# What Makes a Binder Suit a Bacterial Dihydroorotate Dehydrogenase Domain-Containing Protein?

The target is a dihydroorotate dehydrogenase domain-containing protein from Bacteria.

Target sequence: MQIIPQIETPVSKNYSVFEEDLIKLLNAVENDPQNGSGTDNSLPQIIIEQNFGFNALLLCRDLKEKYKIKTAYAFNMRDKNRISLMSDLITIKQLGLKDIIVFEGVHPLKTEFKSAKPVYDIDILGLGLMLKRGLMNDIKHDLFNFGAVIGASAAVDFLKTKKLIEIGADSFFINYSGINPDENIIKYIKSNNKKLFLNVKELSIKGSLRDFIKTIDNLGLDGVIIKIADENSNVFTRKK

Starting binder: SELQKLLDSKPGNKAKFRRLVRLVRQRDADPNGEGYEERDKEIMTLRIELGLPQITVNEWKKEFEENYDVD

This is the structural model for those sequences.
Amino acid sequence: MQIIPQIETPVSKNYSVFEEDLIKLLNAVENDPQNGSGTDNSLPQIIIEQNFGFNALLLCRDLKEKYKIKTAYAFNMRDKNRISLMSDLITIKQLGLKDIIVFEGVHPLKTEFKSAKPVYDIDILGLGLMLKRGLMNDIKHDLFNFGAVIGASAAVDFLKTKKLIEIGADSFFINYSGINPDENIIKYIKSNNKKLFLNVKELSIKGSLRDFIKTIDNLGLDGVIIKIADENSNVFTRKK
Amino acid sequence: SELQKLLDSKPGNKAKFRRLVRLVRQRDADPNGEGYEERDKEIMTLRIELGLPQITVNEWKKEFEENYDVD
């Protein structure tokens, strides 16, 4: 089971300072005894999330070019219309990046930008369909590792997961709420030879990371995504 | 049409899609209005049950409004 940090780009922190601190975080993650002896080179080493901060694709490029670090770009479908989405996908291709992780996002009323209007254009299924058909004859599914964030507790979540597999999603990410995901969804994903990950907020972990990993080790996960709030003070860098 | 094929493919699909069109009208008229959370959840559920991405719903809504009774 691989342990992978996820981090949002900051709003106000200097780009170069953040990059330096992020490299220290990645070294700490690599040296963590919970990461086992073997690294799966097909998995990203870090997920860079686009939210309200500076451009996450720029950071993904720099990590790849300067440090040969394999990254994934994570983004919110509610913030993008098809024009913005197409621009991002073209950019990802041109930068030689491959791994994308897509989620529906939350209504703007649940964010710092309450007066913003949600975008109701392309959802995760729509993206999968567009990649299957090809955008501008160039932008097709086989250029990307298409990761989808899913629910795993309701009957509709299972149906959505089936549809995402049909349209070619490669990997699945379940947000951990302290409740085990529906075993039928897990079984279906694994029986279709897809990668399965659990997204965990670092601040929600009670006790040590080691003890937490033991509680989820039986779920058949390919990895655990630890969402880091502070690159300088977290479960990897505050070891005692 | 592809819309007509969907509506005829399974009993109840027409009623589901009609409901979906009504909810999408409400969403588009007042995306931040009271009840948006339950509305958005129902929209997503109906879309997934019908196997429809959001872009398809937006496009087929116009065809449905022209050829069928929304109300």

No binding has been measured for any of these designs: the structures and the outcomes alike are computed predictions.

## Around Y120 and L125

What happens if the binder takes R27Y/Q54D, one change on helix 2 and one at the start of helix 4? The modelled interface deteriorates badly, and the starting design remains the best so far. There, the binder's R27 lies against the target's Y120, while Q54 touches Y120 and D123 and its backbone hydrogen-bonds to D123. The variant has no reliable predicted placement, so its new contacts can't be read. D54 would bring a negative charge towards the negative D123, which may contribute, but the two changes aren't separated here.

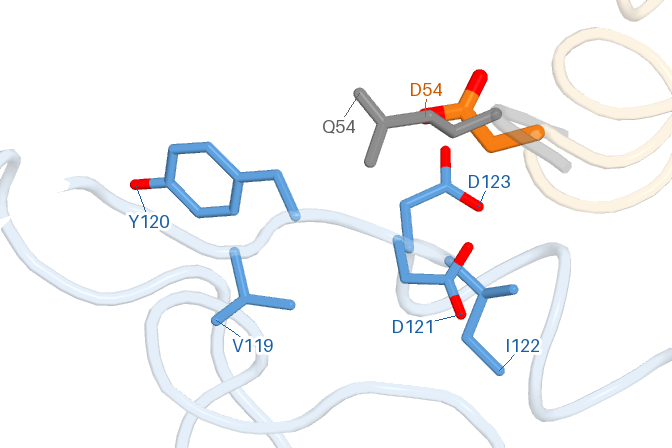
Close-up of Q54D, with the old side chain in gray, the new one in orange and the target's V119, Y120, D121, I122 and D123 in blue. Each close-up shows one of several predicted models, with close polar atoms joined by dashes; the description keeps to bonds found in a majority of the models.

And R39E/P53W, which reverses a charge on helix 3 and puts a large aromatic in the loop before helix 4? This variant is inferior by the score, plainly though not drastically, and is set aside. In the best design so far, the binder's R39 only grazes the target's Y120, while P53 rests on L125 and G126. The model can't place the variant with confidence. W is far bulkier than P, so crowding in the loop is a plausible cause, but R39E could share the blame.

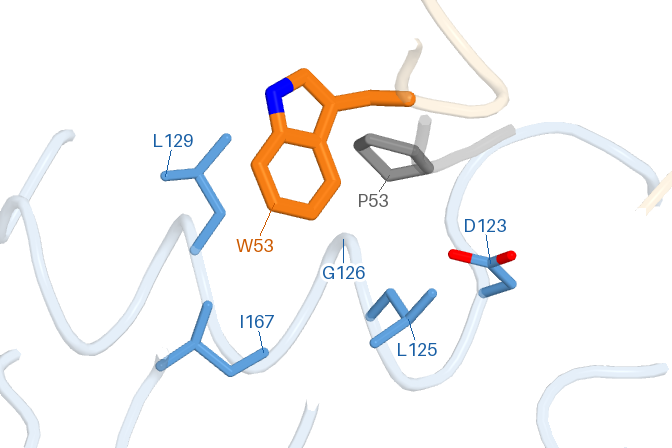
Close-up of P53W, with the target's D123, L125, G126, L129 and I167.

## Along H107 and K110

Now a single change on helix 3: what does E37S do? It is predicted to be very harmful, and the best design so far stays as it was. The binder's E37 forms a salt bridge with the target's K110. S is short and uncharged, so it can't replace that pairing. The lost charge attraction probably matters here, though the variant has no dependable pose to confirm it, and one lost salt bridge may not be the whole story.

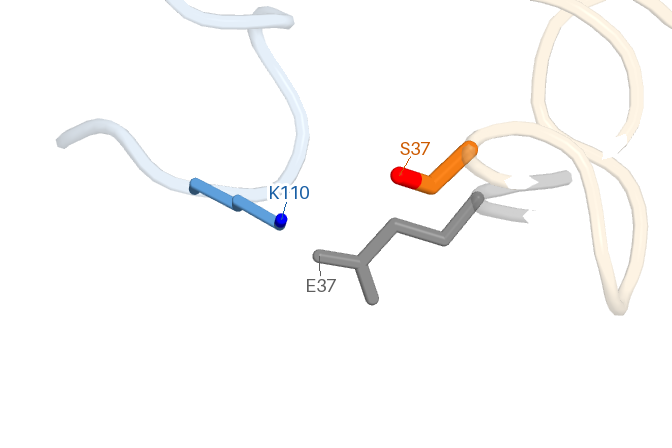
Close-up of E37S, with the target's K110.

What about N32H, in the loop between helices 2 and 3? The modelled interface improves greatly, and H32 is carried forward. The binder's N32 made a hydrogen bond to the target's H107 and packed against H107 and L109. H32 gives up that hydrogen bond but keeps the packing, and its side chain now hydrogen-bonds to the backbone of K114 and A116. T45, elsewhere on the binder, also gains contact with V156. The likely benefit is that H, larger than N and still polar, can serve both the packing and the new hydrogen bonds.

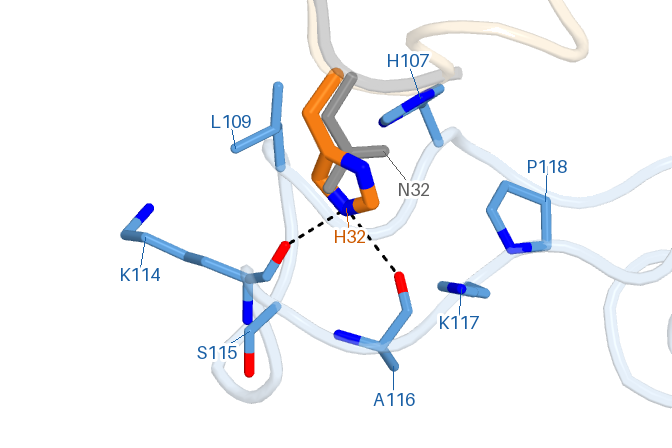
Close-up of N32H, with the target's H107, L109, K114, S115, A116, K117 and P118.

## From Y120 to G126

Back on helix 2, what does R27F do on its own? It is expected to hurt, and by a large margin, so R27 stays. The binder's R27 packs on the target's Y120, and one might think an aromatic would do that just as well. Yet the model finds no trustworthy pose for F27. F has neither the positive charge nor the hydrogen-bonding ability of R, and that loss may count, but the old contact alone doesn't explain so large a drop.

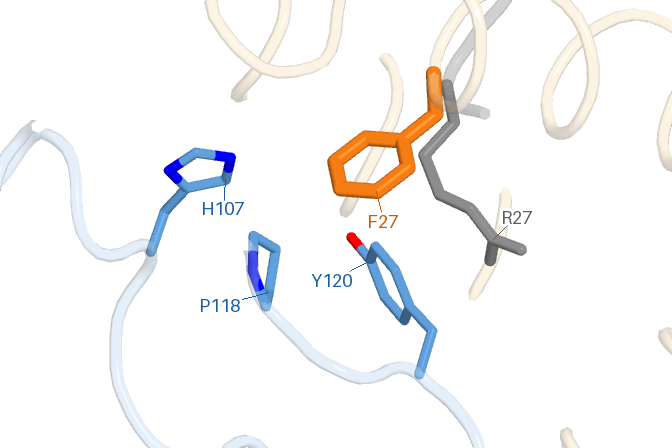
Close-up of R27F, with the target's H107, P118 and Y120.

On helix 4, what follows from I55Q, a greasy side chain exchanged for a polar one? This variant is superior by the score, and Q55 joins H32 in the best design so far. The binder's I55 packed on the target's R82 and I122, and its backbone paired with that of D121. Q55 keeps the backbone pairing and the contact with I122, leaves R82, and reaches G126, where its side chain hydrogen-bonds to the backbone. A polar side chain may simply suit this mixed edge better than a purely greasy one.

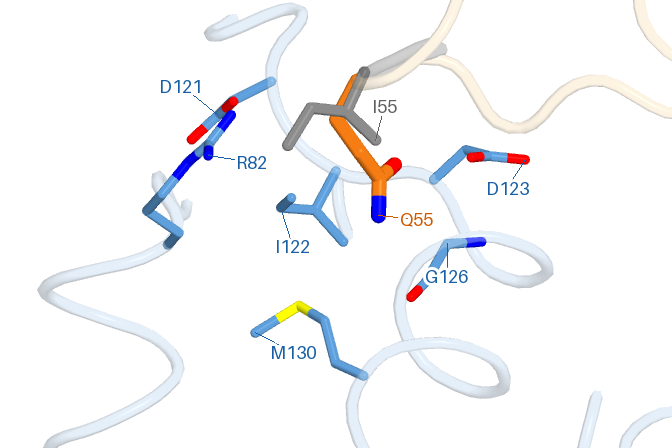
Close-up of I55Q, with the target's R82, D121, I122, D123, G126 and M130.

If polar is good at this position, is charged just as good? Try Q55D. The change is predicted to be harmless, with no real gain or loss, and Q55 is kept. D55 still pairs through its backbone with the target's D121 and still touches I122, but it loses the side-chain hydrogen bond to G126 and sits near the like-charged D123. The binder's P53 gains contact with L125. That gain might offset the losses, or the G126 hydrogen bond may be worth little by itself.

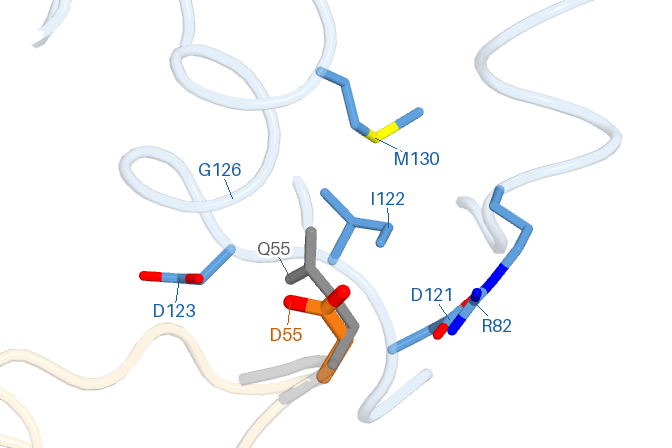
Close-up of Q55D, with the target's R82, D121, I122, D123, G126 and M130.

## The L125 surface, D123 and the nearby loops

Would a long, flexible, greasy side chain fill the loop position better? That is P53M. The modelled interface deteriorates sharply, and P53 stays. Here the contacts at the position itself mislead: P53 touched only the target's L129, whereas M53 reaches L125, G126 and L129. The cost appears elsewhere on the binder, where T45 leaves V156, Q54 loses its backbone hydrogen bond to D123, and Q55 loses its hydrogen bond to G126. The larger side chain probably disturbs its neighbors.

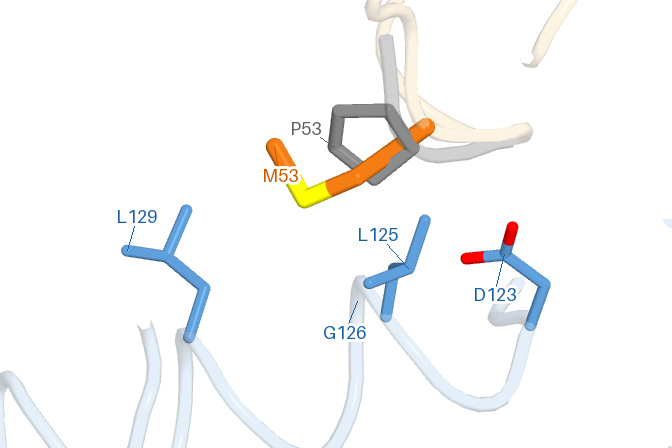
Close-up of P53M, with the target's D123, L125, G126 and L129.

On helix 3, what if a positive charge becomes a negative one, R47D? By the score this is far inferior, and R47 remains. The binder's R47 packs on the target's D123 and forms a salt bridge with it. D47 would turn that attraction into repulsion, a likely reason for the fall, although the model offers no firm pose in which to see it.

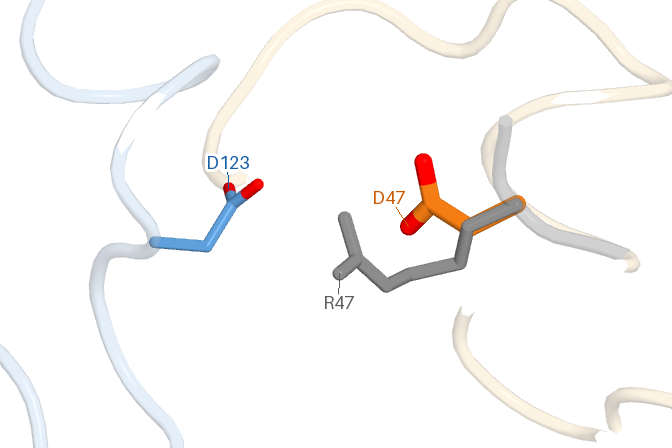
Close-up of R47D, laid onto the earlier design's pose, with the target's D123.

Two loops change together in P31N/L52F: does either loop have room for this? The pair is predicted to be very harmful, and neither change is kept. Oddly, little seems lost. N31 keeps the backbone hydrogen bond to the target's H107 and adds contact with P118, while F52, like L52 before it, just brushes L125. P53 gains G126, and H32 loses K117. These contacts don't account for so large a drop, and nothing shows which change is to blame.

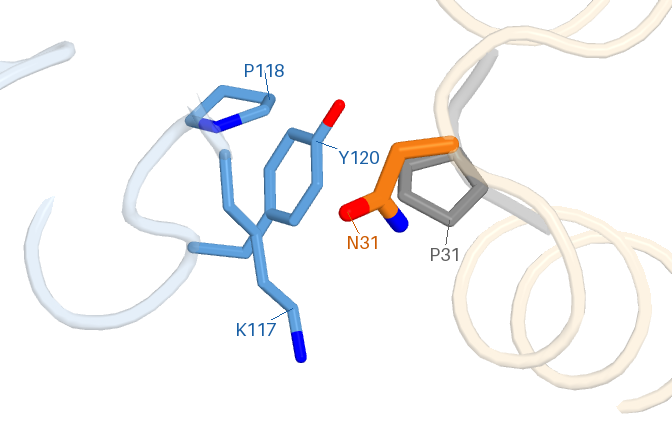
Close-up of P31N, with the target's K117, P118 and Y120.

Then R27K/L52Y, where K keeps the positive charge on helix 2 and an aromatic again enters the loop: does that work? The variant is expected to hurt badly, and the best design so far is unchanged. The binder's R27 packs on the target's Y120, and L52 makes only slight contact with L125. With no clear pose, the new side chains can't be followed. K lacks R's broad, flat charged group, which may matter beside Y120, but L52Y could equally be at fault.

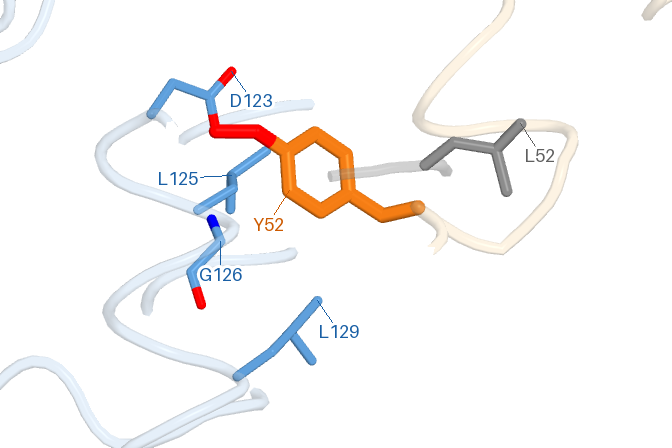
Close-up of L52Y, with the target's D123, L125, G126 and L129.

Does an aromatic fare any better in the proline's place, as P53Y? The modelled interface deteriorates by a wide margin, and P53 stays once more. Y53 touches the target's L125 as well as L129, M44 picks up L125 and K160, and Q54 gains a hydrogen bond to the backbone of D121. Against that, the binder's T45 and I48 both leave V156, and R47 no longer packs on D123. As with M53, a bigger side chain gains local contact while helix 3 loses some of its own, so size again looks like the problem.

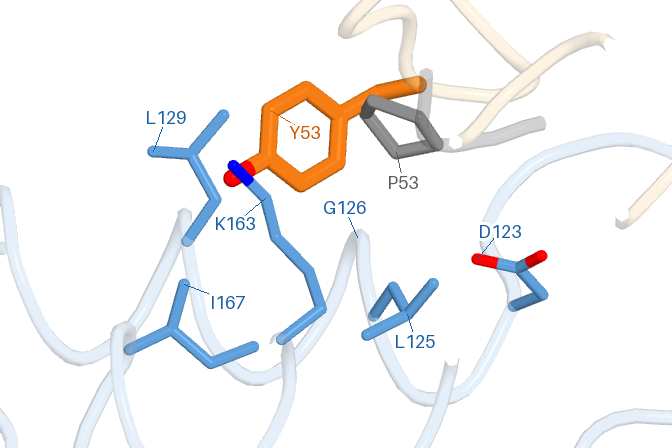
Close-up of P53Y, with the target's D123, L125, G126, L129, K163 and I167.

## Helix 3, from H107 to L159

At the start of helix 3, can one aromatic stand in for another, as in Y36W? It can, by prediction: the change makes no real difference, and Y36 is retained. The binder's Y36 packs on the target's H107 and L109. W36 does the same and extends to K110, while P53 gains L125. Both side chains are large and aromatic, which probably explains why the swap is tolerated, and the extra contact brings no visible benefit.

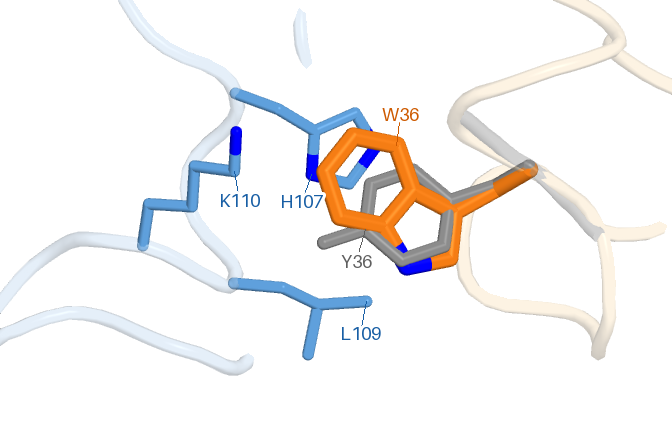
Close-up of Y36W, with the target's H107, L109 and K110.

Further along the helix, what does R47Q/E49F do, removing two opposite charges at once? The pair is predicted to be helpful, and both changes are carried forward. Q47 replaces the salt bridge to the target's D123 with a hydrogen bond. E49 had scarcely met L159, whereas F49 packs on it, and P53 gains L125. A greasy F next to a greasy L is a natural match, but the changes came together, so the improvement can't be assigned to either one.

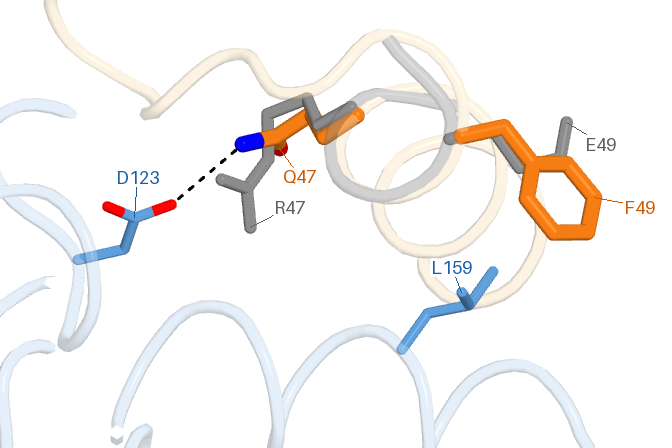
Close-up of R47Q/E49F, with the target's D123 and L159.

How much does a long side chain on the same helix matter? Cut it back with M44A. The result is about level, and M44 stays. The binder's M44 packs on the target's V156, while the small A44 has no lasting contact, and P53 also loses L129. The contact from M44 therefore seems to add little, perhaps because other binder residues still cover that greasy patch.

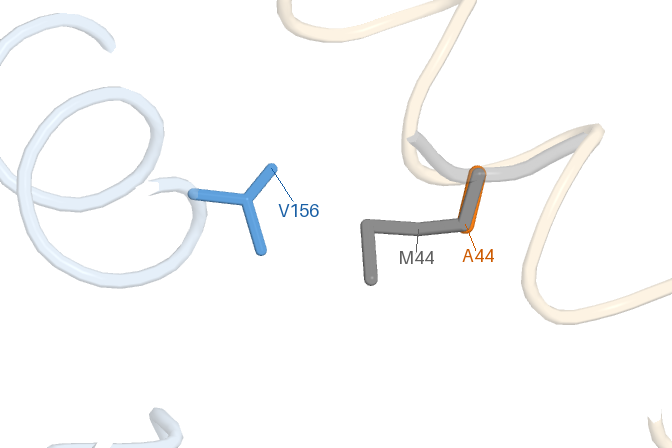
Close-up of M44A, with the target's V156.

## Helix 4, K110 and the last loop

D55 made no difference, so what of its longer relative, Q55E? This one is inferior by the score, clearly but not severely, and Q55 holds its place. E55 still touches the target's I122 and forms a new salt bridge with R133. In exchange it gives up the backbone pairing with D121 and the hydrogen bond to G126. D55 kept that pairing, so its loss is a reasonable suspect, one the new salt bridge doesn't appear to repay.

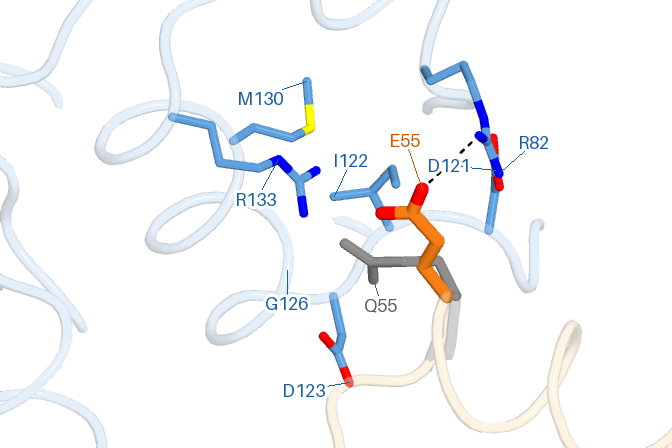
Close-up of Q55E, with the target's R82, D121, I122, D123, G126, M130 and R133.

What if the charge facing K110 is removed again, now as D28F/E37T? This time the change is predicted to be harmless, and the best design so far stands. The binder's E37 had packed on the target's K110 and formed a salt bridge with it; T37 hardly meets it. D28 had only a faint contact with Y120, and F28 has none that lasts. The salt bridge may matter less in this improved design than it did at the start, unless D28F hides its cost.

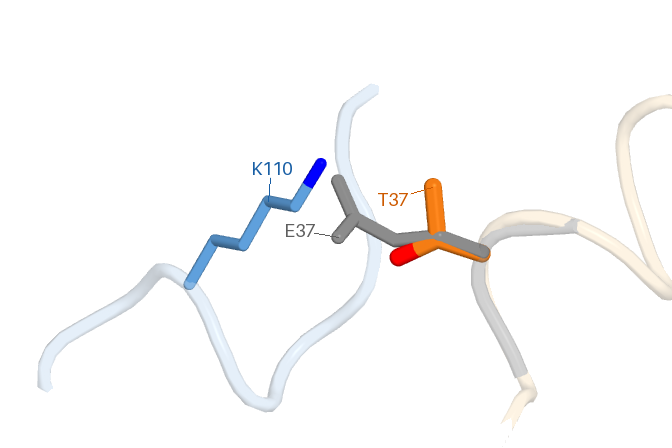
Close-up of E37T, with the target's K110.

Finally, G51A/P53E: can the loop before helix 4 accept a small addition and a charge? The modelled interface deteriorates severely, and neither change is kept. The binder's G51 lightly touches the target's K163, and P53 packs on L125 and L129. No believable pose emerges for the variant. A charged E suits a greasy leucine surface poorly, which may explain much of the fall, though G51A isn't ruled out.

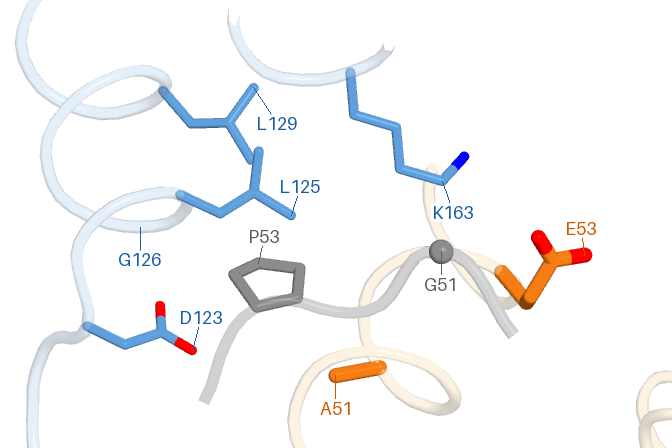
Close-up of P53E/G51A, laid onto the earlier design's pose, with the target's D123, L125, G126, L129 and K163.

The overall best is therefore the starting design with N32H, I55Q and R47Q/E49F, and it is predicted to be far better than the start.

Final design: SELQKLLDSKPGNKAKFRRLVRLVRQRDADPHGEGYEERDKEIMTLQIFLGLPQQTVNEWKKEFEENYDVD

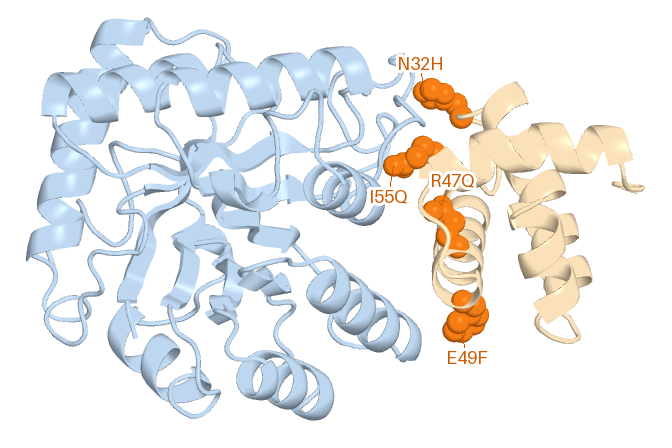
The whole final complex, with the target in pale blue, the binder in pale orange and the side chains that differ from the start as orange spheres.

## What this target wants from a binder

The predictions favor a polar side chain at position 32 that can also pack: H32 lies against the target's H107 and L109 and hydrogen-bonds to the backbone of K114 and A116. Beside it, position 36 wants a large aromatic, and Y or W will do.

Position 53 wants to stay a compact P against L125 and L129. M and Y each fail there alone, despite touching more of the target, and W and E fail in company with other changes. More contact at one residue isn't a better interface if its neighbors lose theirs.

Position 55 favors a neutral polar Q over I. D is tolerated, while E is worse. Position 47, facing D123, should avoid a negative charge; R serves, and Q does well in company with F49, whose greasy ring suits L159.

Keep R27 against Y120: F fails alone, and Y and K fail in pairs. E37 is less certain, since losing its salt bridge with K110 is costly at the start but harmless later, alongside D28F. M44 can be trimmed at no predicted cost. Changes at position 52 appear only in pairs that do badly, so leaving L52 alone is the cautious choice, not a proven rule.